Mutating a minibinder against 8-oxo-dGTP diphosphatase

The target is 8-oxo-dGTP diphosphatase: MILVSAAIIRNTAGEILICQRGAGGSCAFLWEFPGGKQEAGETAADCLVRECREELGIEIDIVALIEQTSYTYPDNKIGLSFFAAQITGGVPQKSVHQEILWVRPAELLQYQFCPADTEIVGRLAQGE

The starting binder is: QEKMSDKDFEEALQYQLDELEEMIKNGSSIKILGQVYKIAQMLMAEFVKQGGKSKKAIEIYEKLKKEYEEAEKNQ

Folding the sequences together gives this model.
């Protein structure tokens, strides 16, 4: 099972950072939350700090685990951990993503997310 | 990852077509349908850029475009 960590990052206005994937695989150009695959020897938190630094050029603090779930694709199963996080340094920059946006939680349902994110998107849109 | 096979494009475009058709059936707003169409356009632009050859990918895209345009006219 592949382990993936994702960050739910809010700004002071309560908006959530979302990222549009570039080309690659069946989720090309779909929306997702910042994060990635956990590497050997990393904690989930280490993974998320590294990924946000690499992908967005930001430093983050992990606030809390929000949800753990799994998703089964035809060829594999992914374990997903979603963490509440705060930016402590930097401003999000596009580097690997097609686009990045700050969106209000109620507006999340207007975007097409990767299938694995459907449940957390619904919860966030409801104010959780 | 930037590299996608013809099969990858076919699958990604089929996913968008299926989503569009479900959203139309469920009465989704043209704004939401437009997000699907925008992603399909990005897929086709990348398909052309990478020298894609799949006629199936093109057919899926053309069907998606036709269905979006019909929905736009009716809303």
């Amino acid at each position: 099972m592949i382990l993936v960590s994702a960050a739910i990052i809010r700004n002071t206005a309560g908006e959530i950072l979302i990222c549009q994937r570039g080309a690659g695989g069946s989720c090309a150009f779909l929306w997702e939350f910042p994060g990635g695959k956990q590497e050997a020897g990393e904690t989930a938190a280490d993974c998320l700090v590294r990924e946000c630094r690499e992908e967005l050029g930001i430093e983050i603090d992990i606030v809390a685990l929000i949800e753990q779930t799994s998703y089964t694709y035809p060829d594999n199963k992914i374990g997903l951990s979603f963490f509440a996080a705060q930016i402590t340094g930097g401003v999000p920059q596009k580097s690997v993503h097609q686009e990045i946006l700050w969106v209000r939680p109620a507006e999340l349902l207007q975007y097409q997310f990767c299938p694995a994110d459907t449940e957390i998107v619904g919860r966030l849109a409801q104010g959780e | 990852q930037e590299k996608m096979s013809d099969k990858d494009f076919e699958e990604a475009l089929q996913y968008q077509l299926d989503e569009l058709e479900e959203m139309i059936k469920n009465g989704s707003s043209i704004k939401i349908l437009g997000q699907v169409y925008k992603i399909a356009q990005m897929l086709m632009a990348e398909f052309v850029k990478q020298g894609g050859k799949s006629k199936k990918a093109i057919e899926i895209y053309e069907k998606l475009k036709k269905e979006y345009e019909e929905a736009e006219k009716n809303q």

All structures and outcomes here come from prediction rather than measurement, and real binding may differ.

1. Q: The starting binder is the first reference. On its first helix, Tyr15 rests against target Leu30 and Pro115, and on its second, Ile32 grazes target Gln110. What do Y15W and I32L do together? A: Predicted affinity is about the same, so the reference stays. Trp15 keeps Pro115 but loses Leu30, Leu32 settles against Gln110, and binder Ile39 leaves target Phe29. The gains and losses may cancel.

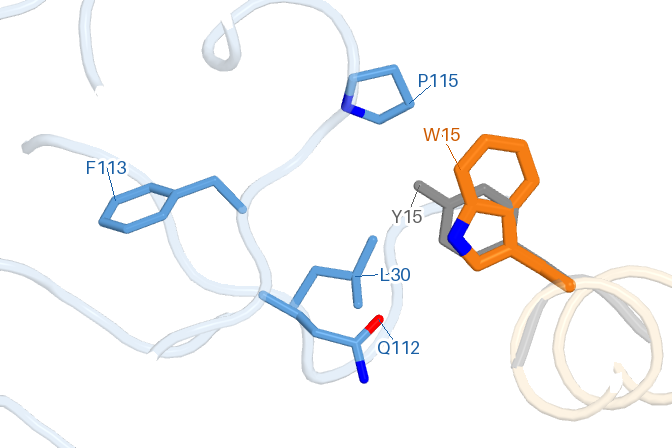
Y15W near target Leu30, Gln112, Phe113 and Pro115, with the old side chain gray, the new one orange and target residues blue. In every panel, a dashed line is a polar contact in that particular model; only those that persist from model to model count as bonds in the text.

2. Q: On the binder's second helix, Leu43 contacts target Phe29, and Glu46 contacts target Ala23 and Phe29. How does a mutant with L43V and E46Q fare? A: It is predicted to bind about as tightly, and is not kept. Both new residues retain their partners. The first helix gains contacts with target Gly25 and Ser26, while hydrogen bonds to target Gln110 and Gln112 disappear. Glutamine is a neutral near-copy of glutamate, so the charge at position 46 seems dispensable.

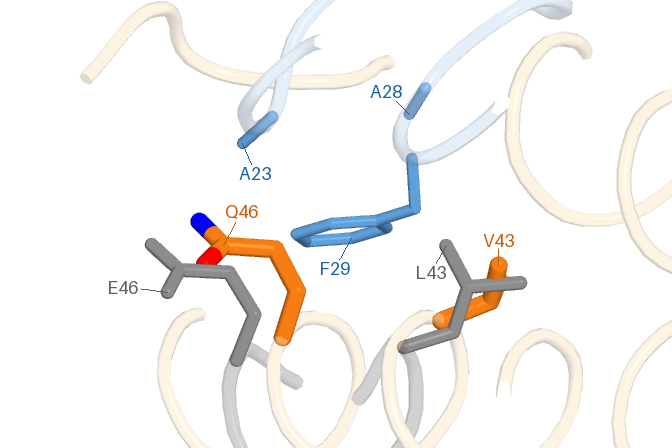
L43V and E46Q beside target Ala23, Ala28 and Phe29.

3. Q: What if E46R alone replaces the binder glutamate lying against target Ala23 and Phe29? A: Predicted affinity is far lower, and the reference stands. The mutant cannot be placed reliably on the target. Arginine may be too long for this spot, or its positive charge may be unwelcome.

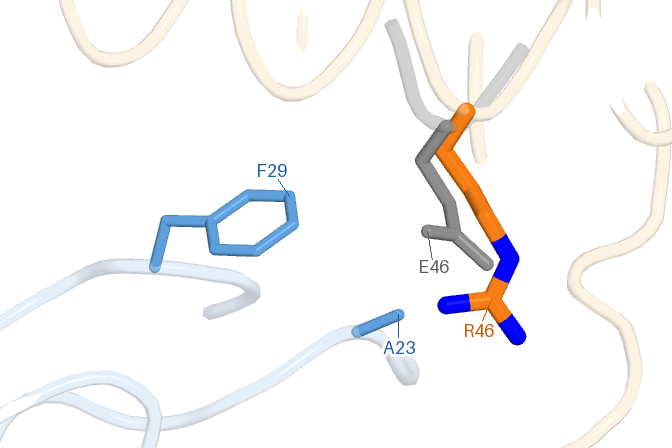
E46R with target Ala23 and Phe29.

4. Q: Binder Ile39, on the second helix, touches target Phe29 and Gln112. What follows from I39Y? A: The mutant is predicted to bind much more weakly and is discarded. No dependable bound structure emerges. A plausible reason is that a broad, rigid ring cannot adapt to the space isoleucine occupies.

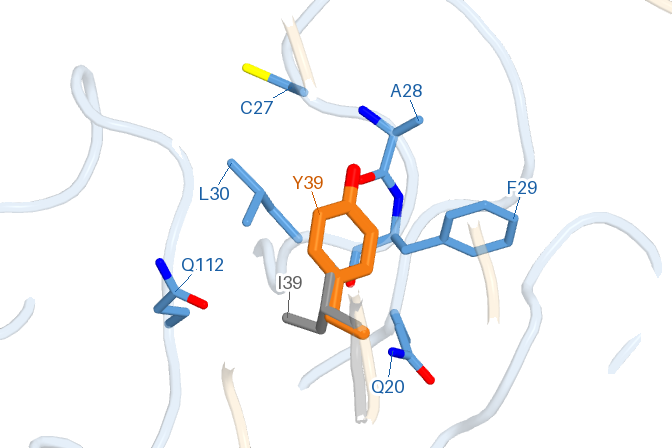
I39Y overlaid on the reference pose, near target Ala28, Phe29, Leu30 and Gln112.

5. Q: One turn beyond Ile39 and its contacts with target Phe29 and Gln112, binder Met42 meets target Gln20, Phe29 and Gln98. What is the effect of I39R with M42L? A: Predicted affinity is far higher, and this mutant becomes the reference. Arg39 lies against target Phe29 and Leu30 and hydrogen bonds to the backbone of target Ala28. Leu42 keeps Phe29 and Gln98, while binder Lys31 loses its hydrogen bond to target Gln110. Arginine probably suits this site because its flexible stem can cover hydrophobic side chains while its tip reaches a backbone carbonyl, though the two mutations' shares cannot be separated.

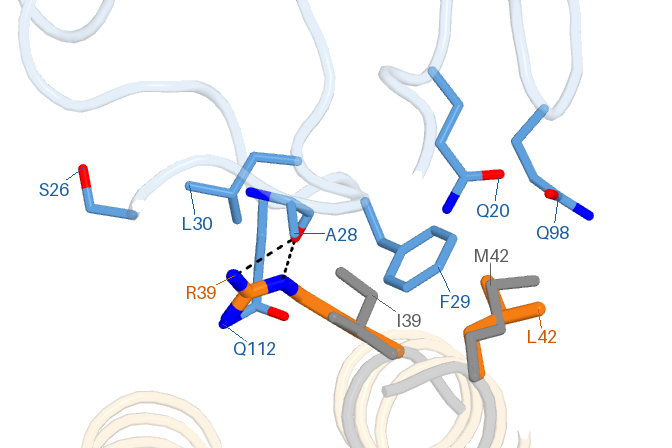
I39R and M42L among target Gln20, Ala28, Phe29, Leu30 and Gln98.

6. Q: Gln1, in the binder's opening loop, touches target Ala23, while Asp8 on the first helix has no lasting target contact. What comes of Q1N with D8E? A: The mutant is predicted to bind more tightly and takes over as the reference. Asn1 contacts target Gly22 and Ala23 and hydrogen bonds to the latter's backbone, while Glu8 just brushes target Gly25. Binder Glu2 and Arg39 gain hydrogen bonds to the backbones of target Ala23 and Ser26, respectively. A closer fit to this target loop may explain the pair's effect.

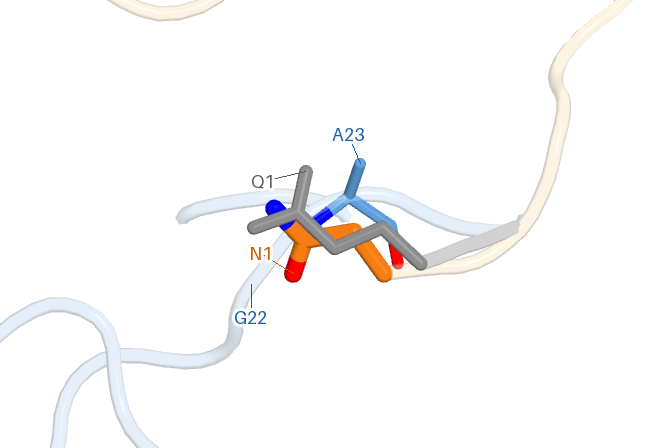
Q1N next to target Gly22 and Ala23.

7. Q: Binder Gln35, on the second helix, leans on target Tyr111. How does Q35Y affect the design? A: Predicted affinity is much lower, so Gln35 stays. Without a trustworthy pose there are no new contacts to examine. Two tyrosines can stack, but there may be too little room here for another ring.

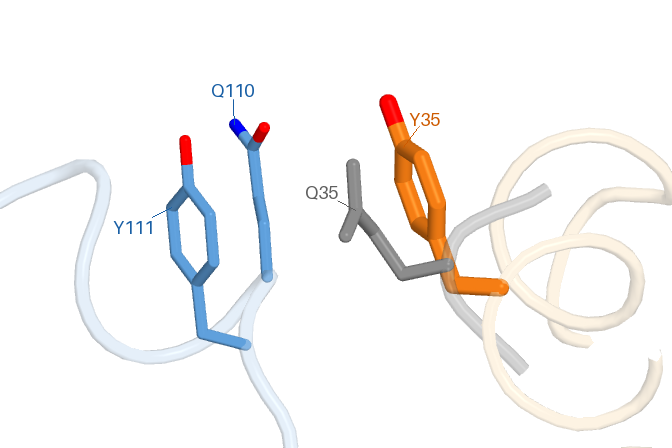
Q35Y beside target Gln110 and Tyr111.

8. Q: In the opening loop, the backbone of binder Glu2 hydrogen bonds to that of target Ala23. What does E2N do? A: Predicted affinity hardly changes, and the reference is retained. Asn2 rests on Ala23 without the hydrogen bond, and binder Asn1 loses its hold on target Gly22 and Ala23. These particular contacts therefore appear replaceable.

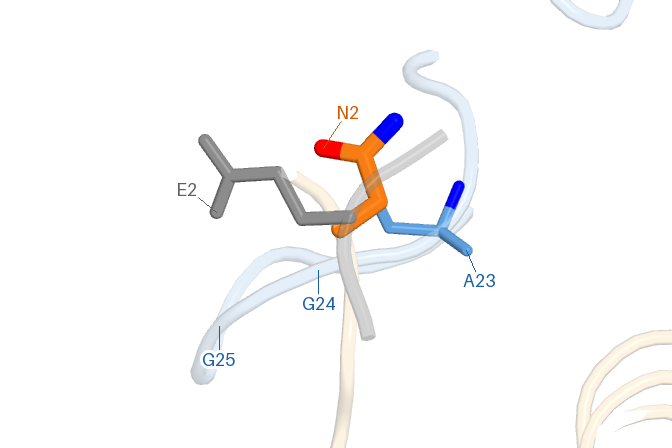
E2N with target Ala23, Gly24 and Gly25.

9. Q: In the present reference, binder Lys31 touches and hydrogen bonds to target Gln110, and Leu43, farther along the second helix, meets target Phe29. What happens with K31F and L43A? A: This mutant is predicted to bind far more weakly and is dropped. Its position on the target is uncertain. Phenylalanine cannot make lysine's hydrogen bond, and alanine may be too short to reach Phe29, so either mutation or both could be responsible.

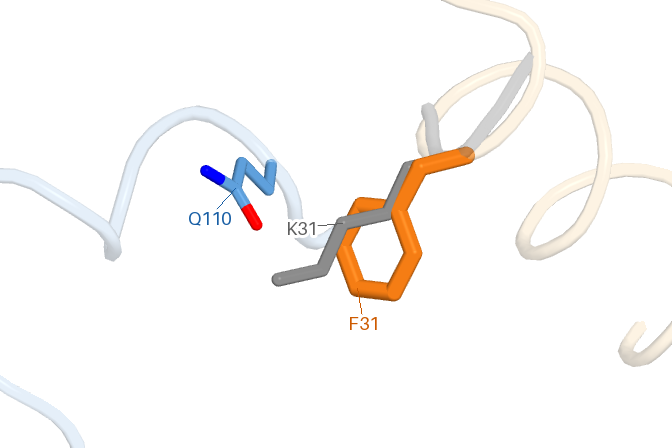
K31F overlaid on the reference pose, beside target Gln110.

10. Q: Binder Gln16, on the first helix, hydrogen bonds to target Gln112. Binder Arg39 bonds to the backbone of target Ser26 and Ala28 and covers target Phe29 and Leu30. How do Q16T and R39I fare? A: Predicted affinity is far lower, and neither is kept. Thr16 scarcely reaches Gln112. Ile39 contacts Phe29, Leu30 and Gln112, but its side chain cannot hydrogen bond. The missing polar contacts probably outweigh new packing by binder Ala12 and Tyr15, although the loss cannot be assigned to one mutation.

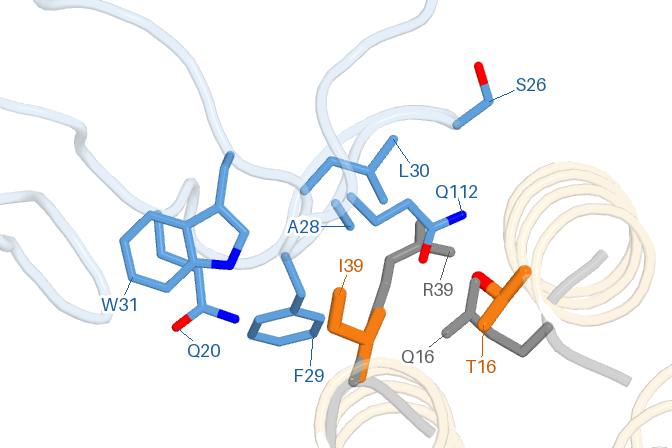
Q16T and R39I among target Ser26, Ala28, Phe29, Leu30 and Gln112.

11. Q: Binder Glu46 still sits against target Ala23 and Phe29. What results from E46D, which removes one methylene group? A: The mutant is predicted to bind much more weakly, so the reference holds. Asp46 reaches only Phe29, and binder Asn1 and Glu2 lose their hydrogen bonds to Ala23. Together with the glutamine and arginine mutants, this suggests that length matters more here than negative charge.

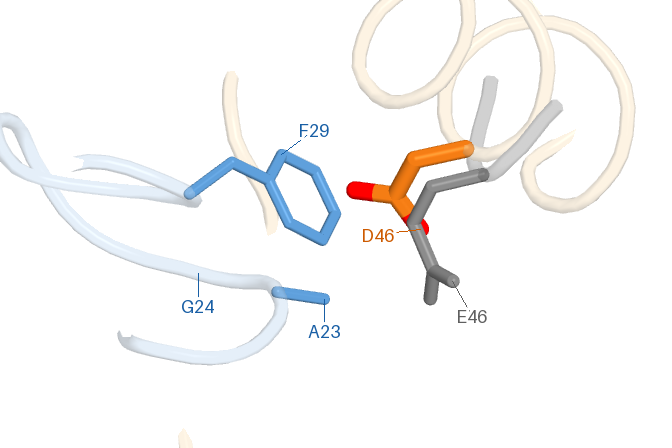
E46D near target Ala23, Gly24 and Phe29.

12. Q: Binder Glu2 makes its backbone bond to target Ala23, and Val36 on the second helix touches target Gln112. What do E2K and V36Y bring? A: Predicted affinity is lower, and the pair is set aside. Lys2 only skims target Ala23 and Gly24, while Tyr36 keeps the Gln112 contact. A looser opening loop or the bulkier ring could be the cause.

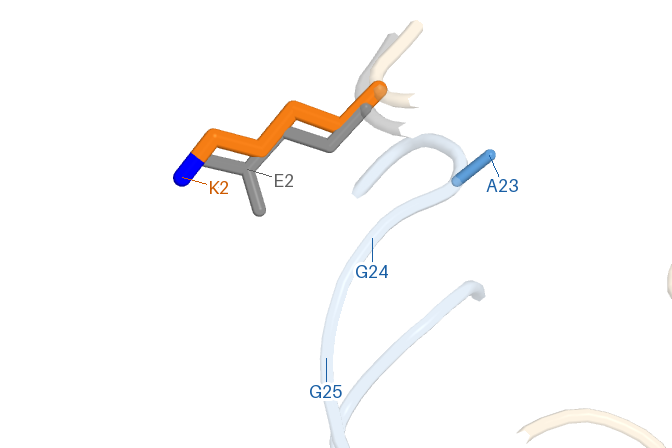
E2K alongside target Ala23, Gly24 and Gly25.

13. Q: What if binder Glu2, with that same bond to target Ala23, undergoes E2S instead? A: Predicted affinity is higher, making this mutant the reference. Ser2 rests on Ala23 without the backbone bond, and binder Asn1 lets go of target Gly22 and Ala23. E2N changes the same contacts with no gain, so the contacts do not explain this result.

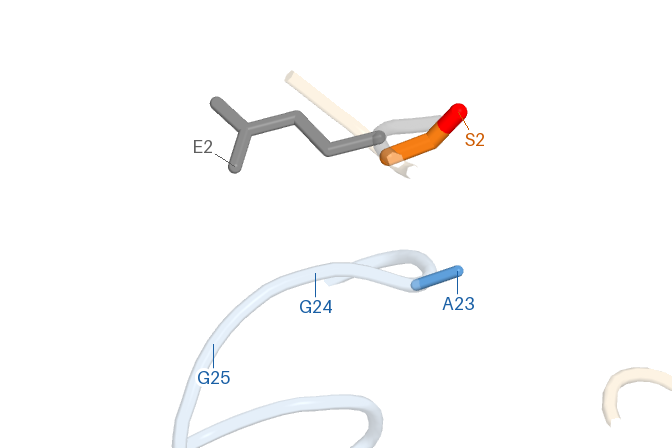
E2S alongside target Ala23, Gly24 and Gly25.

14. Q: Binder Glu19, on the first helix, makes only glancing contact with target Gln112. How does E19F fare? A: It is predicted to bind more weakly and is not adopted. Phe19 does lie against Gln112, but binder Ile32 comes away from target Gln110. A large hydrophobic ring may be a poor match for this polar patch.

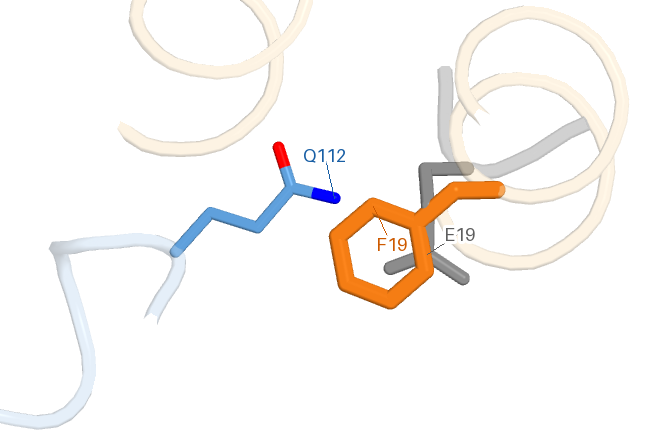
E19F beside target Gln112.

15. Q: Binder Tyr15, like Glu19, now only grazes target Gln112. What happens when Y15E accompanies E19F? A: Predicted affinity is lower than for the reference, which stays. Glu15 just reaches target Ser26, and Phe19 again meets Gln112. The outcome resembles E19F alone, suggesting that Y15E makes little difference here.

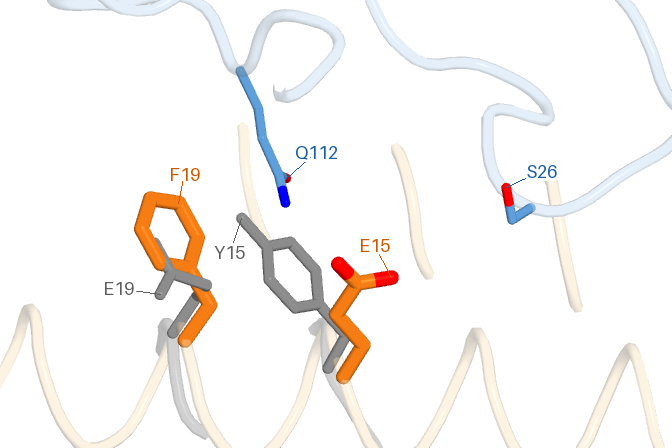
Y15E and E19F with target Ser26 and Gln112.

16. Q: Binder Gln35 now lightly touches target Gln110, Tyr111 and Gln112, the last of which binder Glu19 also brushes. What does E19F do with Q35I? A: The mutant is predicted to bind far more weakly and is rejected. Phe19 contacts Gln112, Ile35 contacts Gln110, and binder Met4 loses target Ala23. The drop exceeds that of E19F alone, so Q35I seems to add a cost in this pairing, perhaps by shifting how the binder sits.

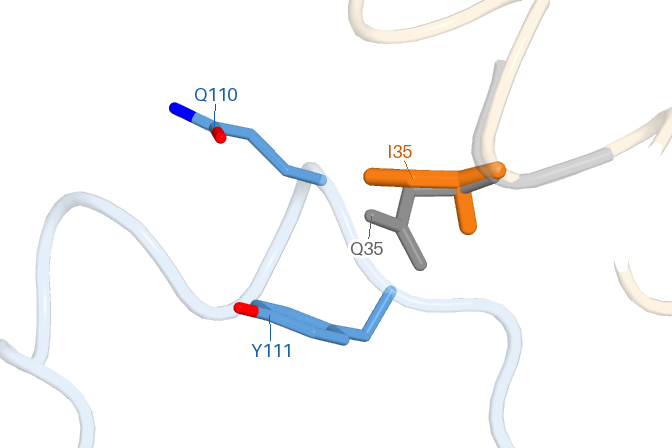
Q35I, paired with E19F, near target Gln110 and Tyr111.

17. Q: Binder Gln35 has those same light contacts, while Glu67 on the third helix has no consistent target partner. What about Q35I with E67L? A: Predicted affinity is essentially unchanged, and so the reference remains. Ile35 rests on target Gln110 and Tyr111, and Leu67 stays off the interface. Isoleucine thus appears tolerable at position 35, depending on the accompanying mutation.

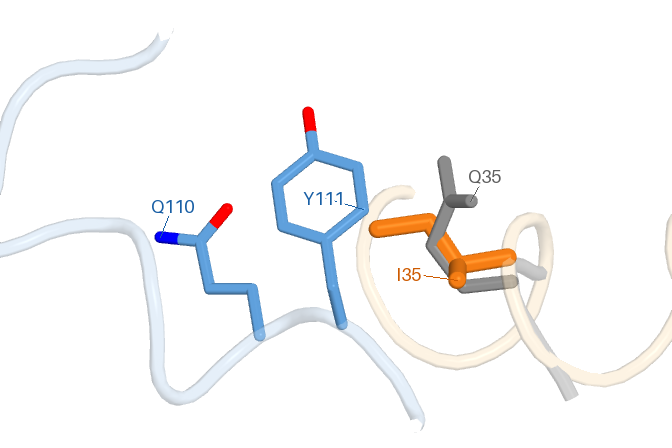
Q35I, paired with E67L, near target Gln110 and Tyr111.

The best design is mutant 13, which carries Q1N, E2S, D8E, I39R and M42L. It has a confidently modelled interface and is predicted to bind far more tightly than the starting binder.

Its sequence is: NSKMSDKEFEEALQYQLDELEEMIKNGSSIKILGQVYKRAQLLMAEFVKQGGKSKKAIEIYEKLKKEYEEAEKNQ

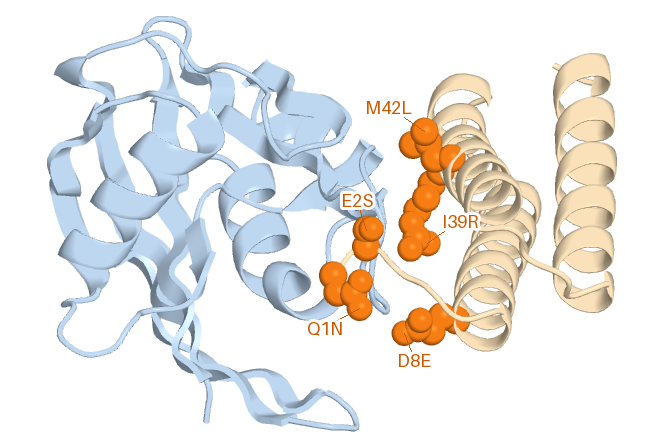
The whole final complex, with the target pale blue, the binder pale orange and side chains that differ from the start as orange spheres.

The predictions favor a binder whose second helix gathers around target Phe29. At binder position 39 they favor arginine, which covers target Phe29 and Leu30 and bonds to the backbone of target Ala28, together with leucine at 42 against target Phe29 and Gln98. Position 43 appears to suit an aliphatic side chain such as leucine or valine. Position 46 suits the length of glutamate or glutamine, spanning target Ala23 and Phe29.

On one side of this core, binder Ser2 and Met4 lie against the target loop around Ala23, with small serine the best residue tried at position 2. On the other, binder Gln16 hydrogen bonds to target Gln112, while binder Ile32 and Val36 meet target Gln110 and Gln112, respectively.

The predictions disfavor aspartate or arginine at binder position 46, tyrosine at 35 or 39, and phenylalanine at 19. The pairs K31F with L43A, Q16T with R39I, and E2K with V36Y are also best avoided. Overall, this target seems to prefer side chains of fitting length and a hydrogen bond to its loop backbone over added aromatic bulk.